# Side-chain replacements in a minibinder against a methyltransferase

The target was methylated-DNA--protein-cysteine methyltransferase from Bacteroidota.

Target sequence: MKKSALYLNIEVPESETIYIEIYKSMIGDLCIGASDLGLRYIKLIKGKTPEPIPNEHTSRALMQLTEYFSGERNEFNLDLDLNGYTDFSVRVWQKLKNIPYGKTISYFQLAKEMGDVKCIRAAASANGRNPIPIIIPCHRVIGSDGSLTGFALGLDIKRQLLTLENPIKYKDNQISLDL

Starting binder sequence: QVDESRFSEDDLAFFRQSFPEYLRYQAERKGGELSAEERAAHYQEYLQAFARQVFGPGFFANQ

This is the structural model for those sequences.
């Protein structure tokens, strides 16, 4: 085993069969990855677009993401494959799924939901390492002061998602943040 | 004891923005206002927990 392969195996399981769908969205081109069990990741494409090899999970995700970005869908009904992640991370991501569309919570509130207000930094780190952003709504966690920190797809996209979900609250704020 | 000089600006900003919520939570659990001595103790307790998360449990493993 090569030393680079060992480190890559920790971060990206190389033995897993992955199906791919490409979604050209208003926030950028997204690569939707799934196993036979469910969705594994959503990543922003920053280089060459990989060849799509879809399955039922990627096709359902493409449809539901299209509906979400059109304003037709507020909740996702998709199978997720979170095998290989720590129990703590999975628990954080499952708590995120409870945050309603158009609402936000603080990182402190997330830690409280985890049962330990002192785990806030670890919870924030897990939030930022969310493998399936949008569908697992890590963008709905913000600082207690309203600041945007830590998001898997970057802060500009986080602002766009919050604006999509609650334009009354964030539309003027997006204009203000340009100052 | 741990002090704030050990943290990056990003981690320190994160600590500082969350600490007022932590103090309100502790005051609610007590059922009243926190004394200055109690706030100082809670500050150290929260900072130490935060340090464990940033630097790892080995930073404090000797205790």
């Amino acid at each position: 085993m090569k030393k680079s392969a060992l480190y890559l195996n920790i971060e990206v399981p190389e033995s897993e069969t992955i199906y791919i769908e490409i979604y050209k969205s208003m926030i950028g081109d997204l690569c939707i990855g799934a196993s036979d069990l469910g969705l594994r990741y959503i990543k922003l494409i920053k280089g060459k677009t990989p060849e799509p090899i879809p399955n039922e999970h990627t096709s359902r995700a493409l449809m539901q993401l299209t509906e979400y970005f059109s304003g037709e869908r507020n909740e996702f009904n998709l199978d997720l494959d979170l095998n290989g992640y720590t129990d703590f991370s999975v628990r954080v991501w499952q708590k995120l799924k409870n945050i309603p569309y158009g609402k936000t919570i603080s990182y402190f509130q997330l830690a409280k939901e985890m049962g330990d207000v002192k785990c806030i930094r670890a919870a924030a780190s897990a939030n930022g390492r969310n493998p399936i952003p949008i569908i697992i709504p890590c963008h709905r966690v913000i600082g207690s002061d309203g600041s945007l920190t830590g998001f898997a797809l970057g802060l500009d996209i986080k602002r766009q998602l919050l604006t999509l979900e609650n334009p009354i609250k964030y539309k003027d704020n997006q204009i203000s943040l340009d100052l | 004891q741990v002090d704030e000089s050990r943290f990056s600006e990003d981690d320190l900003a994160f600590f500082r923005q969350s600490f007022p919520e932590y103090l309100r939570y502790q005051a609610e659990r007590k059922g009243g206002e926190l004394s200055a001595e109690e706030r100082a103790a809670h500050y150290q307790e929260y900072l130490q927990a935060f340090a464990r998360q940033v630097f790892g449990p080995g930073f404090f493993a000797n205790q």

All structures and binding effects described here, however plausible, were computed and not measured.

## 1. Asp11→Tyr, Glu45→Trp, Tyr46→Met

Replacing binder Asp11 with Tyr, Glu45 with Trp and Tyr46 with Met was predicted to diminish binding severely. In the starting design, Asp11 and Glu45 formed salt bridges with target Arg121 and Lys118, respectively, and Tyr46 lay against target Ile120. The mutant could not be placed reliably, possibly because both charge pairs were removed. The starting design remained the baseline.

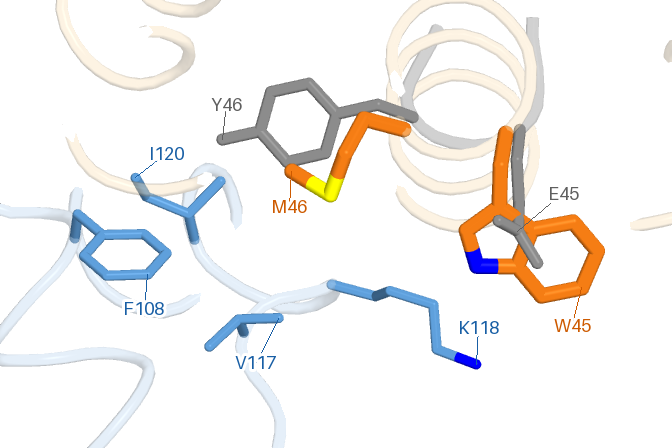
Tyr46→Met and Glu45→Trp, with old side chains in gray, new ones in orange, and target Phe108, Val117, Lys118 and Ile120 in blue. Throughout, dashed lines are the polar contacts of just the one model drawn; the text counts only contacts that most of the models share.

## 2. Asp11→Leu, Gln17→Phe, Val54→Leu

With Asp11→Leu, Gln17→Phe and Val54→Leu, the modelled interface deteriorated sharply. Asp11 and Val54 had both engaged target Arg121, while Gln17 had touched target Gly143 and hydrogen-bonded to the Ser144 backbone. No dependable binding mode emerged, and the damage could not be assigned to one replacement.

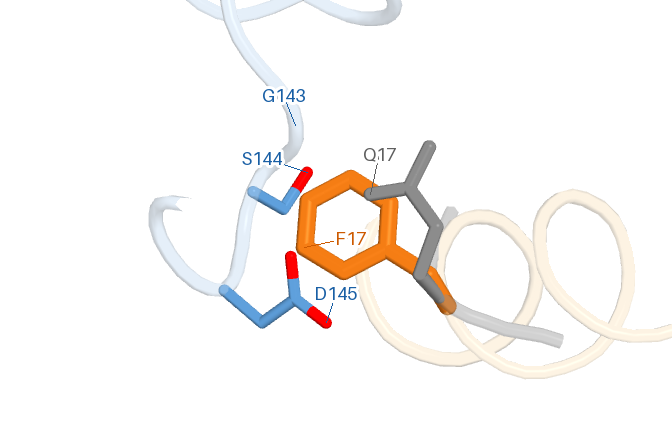
Gln17→Phe, superimposed on the baseline pose, near target Gly143, Ser144 and Asp145.

## 3. Tyr22→Val

Tyr22→Val was predicted to be harmless but no improvement, and was not kept. Tyrosine had rested against target Phe108, Val117 and Lys118, whereas the smaller valine only grazed the first two. Other contacts shifted both ways: binder Gln17 gained a hydrogen bond to target Asp145, for example, while binder Glu21 lost one to target Ser106. Gains may have offset losses.

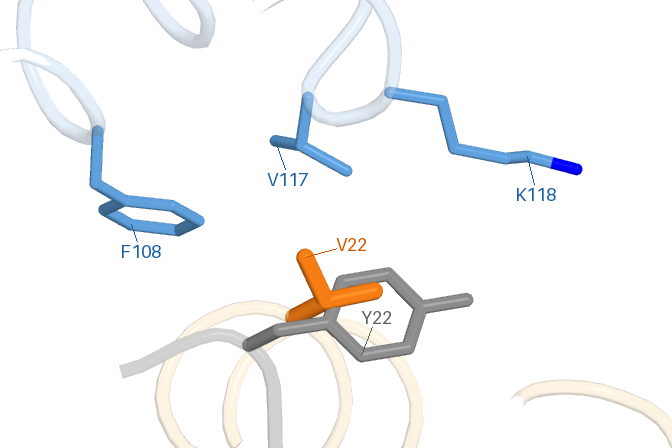
Tyr22→Val beside target Phe108, Val117 and Lys118.

## 4. Phe14→Val, Tyr46→Gln, Phe50→Tyr

The combination of Phe14→Val, Tyr46→Gln and Phe50→Tyr was predicted to be very harmful. Phe14 had nestled among target Tyr107, Ile120, Arg121 and Ala124, with binder Tyr46 and Phe50 also covering Ile120 and Arg121, respectively. The mutant's position on the target became uncertain, plausibly because this aromatic cluster lost much of its nonpolar surface.

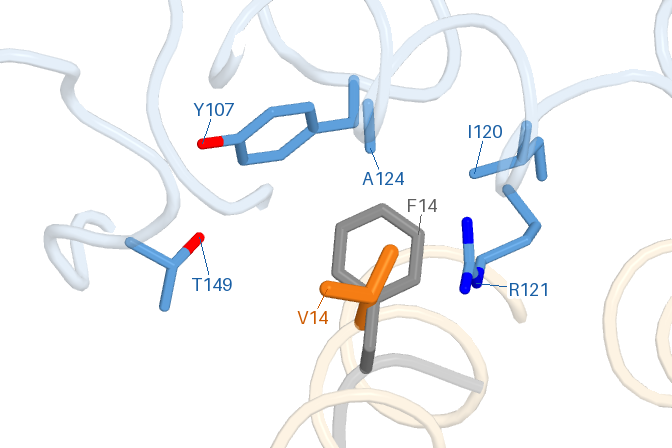
Phe14→Val with target Tyr107, Ile120, Arg121, Ala124 and Thr149.

## 5. Glu21→Asp, Arg29→Lys, Gln48→Arg

Together, Glu21→Asp, Arg29→Lys and Gln48→Arg were predicted to boost binding, and this mutant became the baseline. The shorter Asp21 retained glutamate's contact with target Phe108 and hydrogen bond to Ser144, but not the bond to Ser106. Binder Gln53 also lost its bond to the target Ile120 backbone. Binder positions 29 and 48 had no persistent target contact before or after. The contacts did not explain the gain, and no single replacement could be credited.

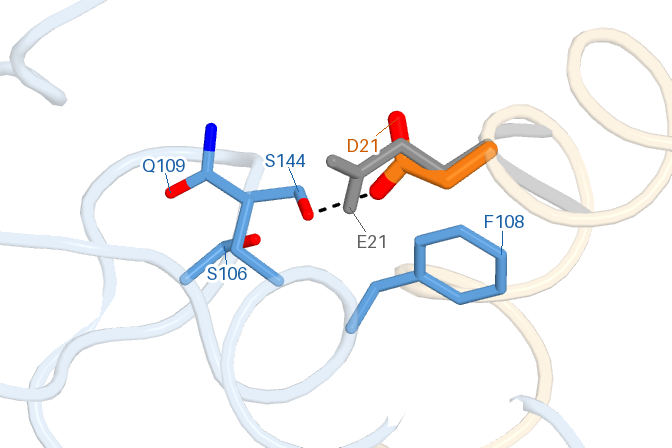
Glu21→Asp near target Ser106, Phe108, Gln109 and Ser144.

## 6. Gln1→Asn

The modelled interface improved with Gln1→Asn, which was carried into the baseline. Neither amide at the binder's N-terminus engaged the target consistently. Binder Tyr46 acquired a contact with target Lys118, but any link to the replacement was presumably indirect.

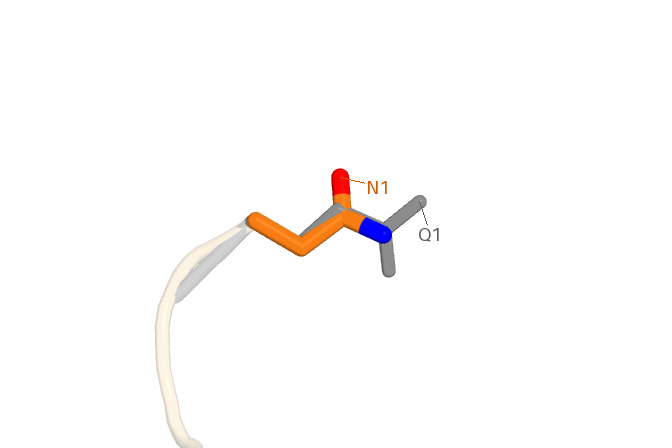
Gln1→Asn, with no target residue close enough to draw.

## 7. Gln17→Leu

Gln17→Leu left predicted binding essentially unchanged and was not adopted. In the baseline, this helix 1 glutamine hydrogen-bonded to the target Ser144 backbone and leaned on Asp145. Leucine, whose side chain cannot hydrogen-bond, kept only the Asp145 contact, suggesting that the bond was dispensable.

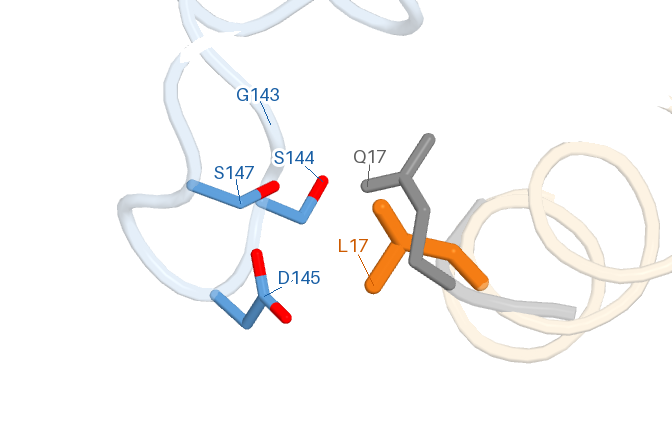
Gln17→Leu beside target Gly143, Ser144, Asp145 and Ser147.

## 8. Gln17→Ile, Glu45→Asn, Gln53→Phe

A mutant carrying Gln17→Ile, Glu45→Asn and Gln53→Phe showed greatly diminished predicted binding. It had no well-defined placement on the target. The new side chains could not reproduce the bond from Gln17 to target Ser144, the salt bridge from Glu45 to target Lys118, or the bonds from Gln53 to the target backbone at Lys118, Arg121 and Ala122. Because leucine had been tolerated at position 17, the other two replacements seemed likelier causes.

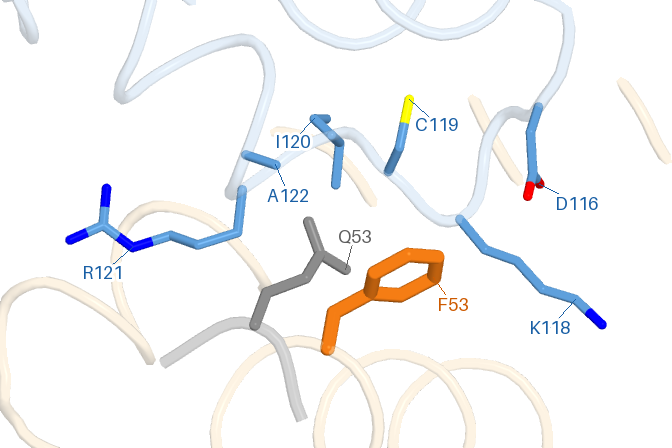
Gln53→Phe with target Asp116 and Lys118 through Ala122.

## 9. Phe14→Gly

On its own, Phe14→Gly was predicted to be severely harmful. Without the ring that had sat among target Tyr107, Ile120, Arg121 and Ala124, no credible complex was obtained. This suggested that Phe14 was a hydrophobic anchor, although glycine may also have destabilized helix 1.

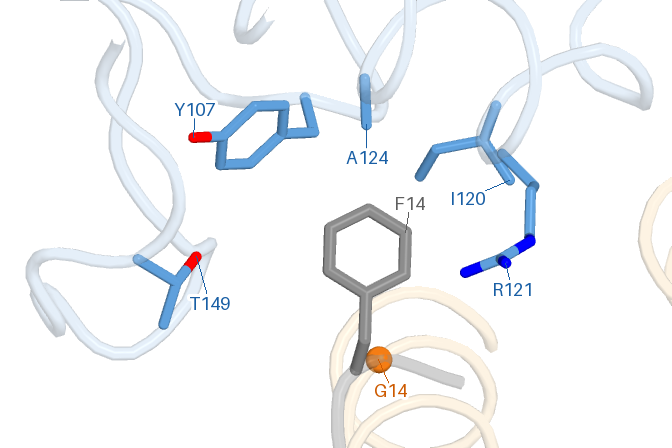
Phe14→Gly facing target Tyr107, Ile120, Arg121, Ala124 and Thr149.

## 10. Tyr43→Arg

Tyr43→Arg was predicted to diminish binding. Neither side chain at this helix 2 position made lasting contact with the target, so the contacts offered no explanation. The tyrosine may have supported the binder's own fold.

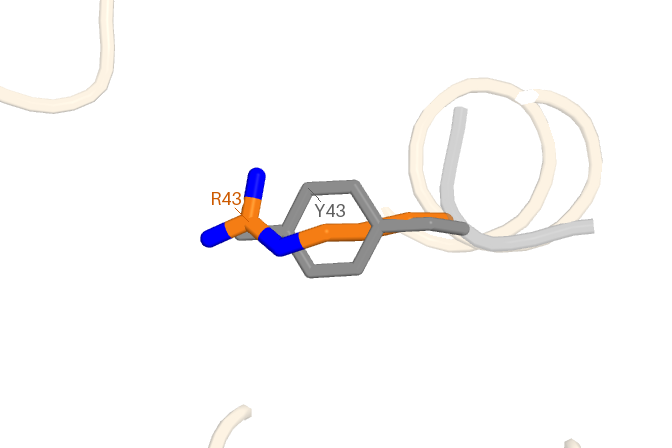
Tyr43→Arg, with no target residue within drawing range.

## 11. Arg52→Glu

After the charge reversal Arg52→Glu in helix 2, the modelled interface deteriorated. Position 52 had no stable target partner in either form, although binder Tyr46 lost its contact with target Lys118. An indirect structural or electrostatic effect was possible, but the cause remained unclear.

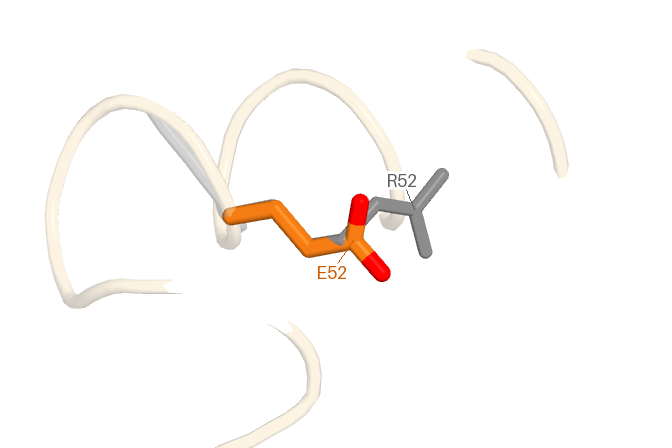
Arg52→Glu, with no target residue near enough to show.

## 12. Asp21→Ile

Asp21→Ile was predicted to diminish binding drastically. Isoleucine still touched target Phe108 and Ser144 but could not accept the serine's hydrogen bond. Binder Gln17 also lost its bond to the Ser144 backbone, and binder Tyr22 parted from Phe108. A carboxylate here, which both Asp and Glu supplied, may have helped to align helix 1 on the target.

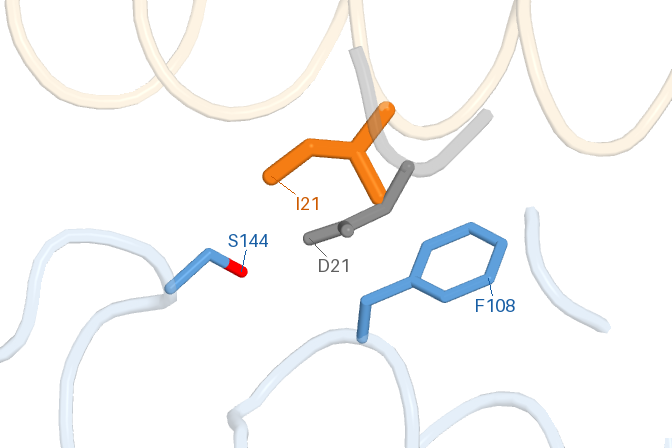
Asp21→Ile next to target Phe108 and Ser144.

## 13. Gln17→Leu, Ser35→Thr, Tyr46→Phe

Combining Gln17→Leu, Ser35→Thr and Tyr46→Phe was predicted to be neither helpful nor harmful, so the baseline stood. Leu17 met target Gly143 and Asp145 without the Ser144 hydrogen bond, and binder loop position 35 remained without a steady partner. Phe46 kept target Ile120 but lost Lys118, while binder Phe50 gained contact with Ile120. The Tyr46 hydroxyl appeared unnecessary in this context.

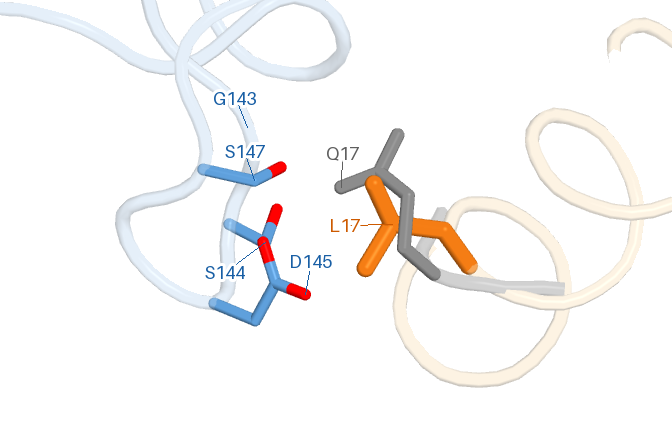
Gln17→Leu with target Gly143, Ser144, Asp145 and Ser147.

## 14. Gln53→Ser

The modelled interface deteriorated greatly with Gln53→Ser. From helix 2, glutamine had hydrogen-bonded to the target backbone at Lys118, Arg121 and Ala122 and fitted against Cys119, Arg121 and Ala122. Serine merely touched Arg121, and binder Tyr46 lost target Lys118. Polarity alone seemed insufficient, probably because serine lacks the reach and the paired donor and acceptor groups of the glutamine amide.

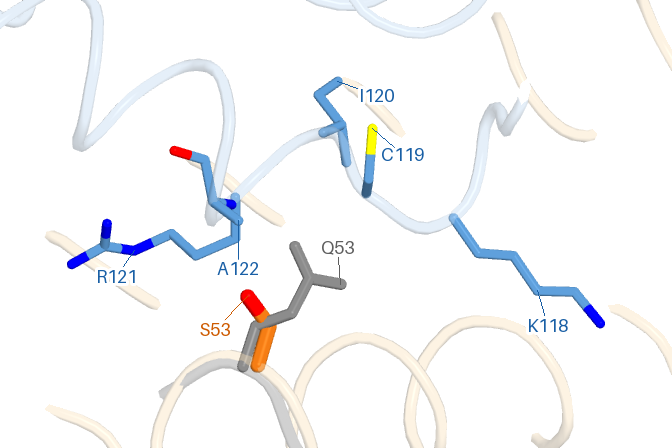
Gln53→Ser alongside target Lys118 through Ala122.

## 15. Gln17→Leu, Glu37→Ala, Tyr46→Phe

Predicted binding held steady with Gln17→Leu, Glu37→Ala and Tyr46→Phe, and none was retained. Leu17 again lay against target Gly143 and Asp145 and gave up the Ser144 bond. Phe46 preserved both of tyrosine's contacts, with target Lys118 and Ile120, consistent with the ring doing the work. Position 37 in helix 2 had no regular target contact either way.

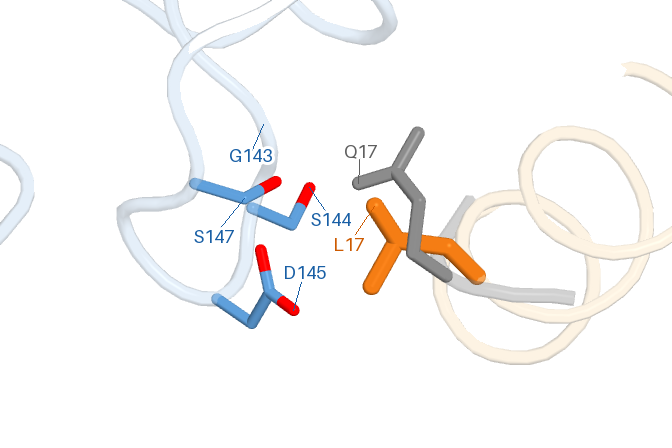
Gln17→Leu near target Gly143, Ser144, Asp145 and Ser147.

## 16. Gln17→Leu, Pro20→Lys, Gln44→Thr

The replacements Gln17→Leu, Pro20→Lys and Gln44→Thr were predicted to be harmless overall, without displacing the baseline. Leu17 exchanged the bond to target Ser144 for contact with Gly143 and kept Asp145, while binder positions 20 and 44 never engaged the target steadily. Target Ile120 lost binder Tyr46 but gained Ser18 and Phe50, which may have compensated.

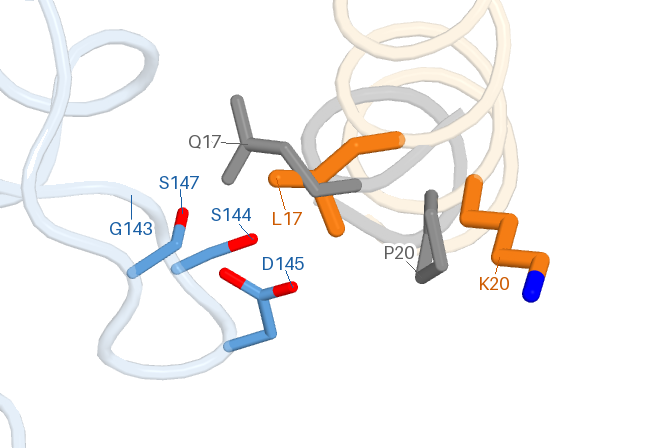
Gln17→Leu and Pro20→Lys with target Gly143, Ser144, Asp145 and Ser147.

## Final design and target preferences

Mutant 6 was the best design overall. It carried Gln1→Asn, Glu21→Asp, Arg29→Lys and Gln48→Arg, and its confidently modelled interface was greatly improved over the start.

Final binder sequence: NVDESRFSEDDLAFFRQSFPDYLRYQAEKKGGELSAEERAAHYQEYLRAFARQVFGPGFFANQ

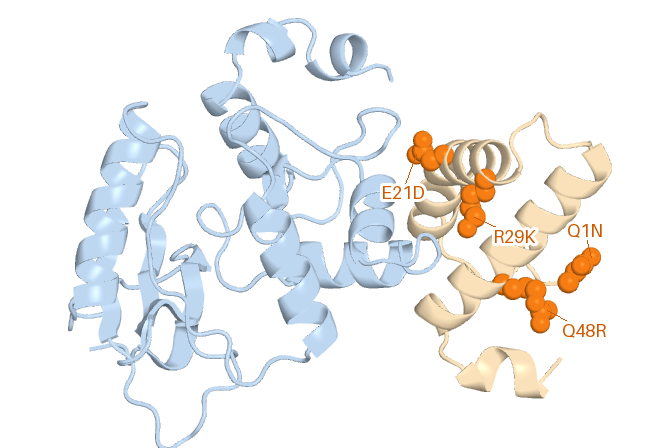
The final complex, with the target in pale blue, the binder in pale orange, and side chains that differ from the start as orange spheres.

The predictions most clearly favored three binder features. These were a large hydrophobic ring at position 14 against target Tyr107, Ile120, Arg121 and Ala124; a long amide at 53 reaching the target backbone from Lys118 to Ala122; and a carboxylate at 21 hydrogen-bonded to target Ser144. They were also consistent with keeping acids at 11 and 45 opposite target Arg121 and Lys118, and aromatic rings at 46 and 50, although these were changed only in combinations. Binder Tyr25 and Ala49 supplied further packing but were never varied, and Val54 was never varied alone.

Leucine at 17, valine at 22 and phenylalanine at 46 were tolerated without predicted benefit. The predictions disfavored removing the ring at 14, shortening 53 to serine, or making 21 nonpolar. They also disfavored Tyr43→Arg and Arg52→Glu, so positions without steady target contacts could not be assumed free to change.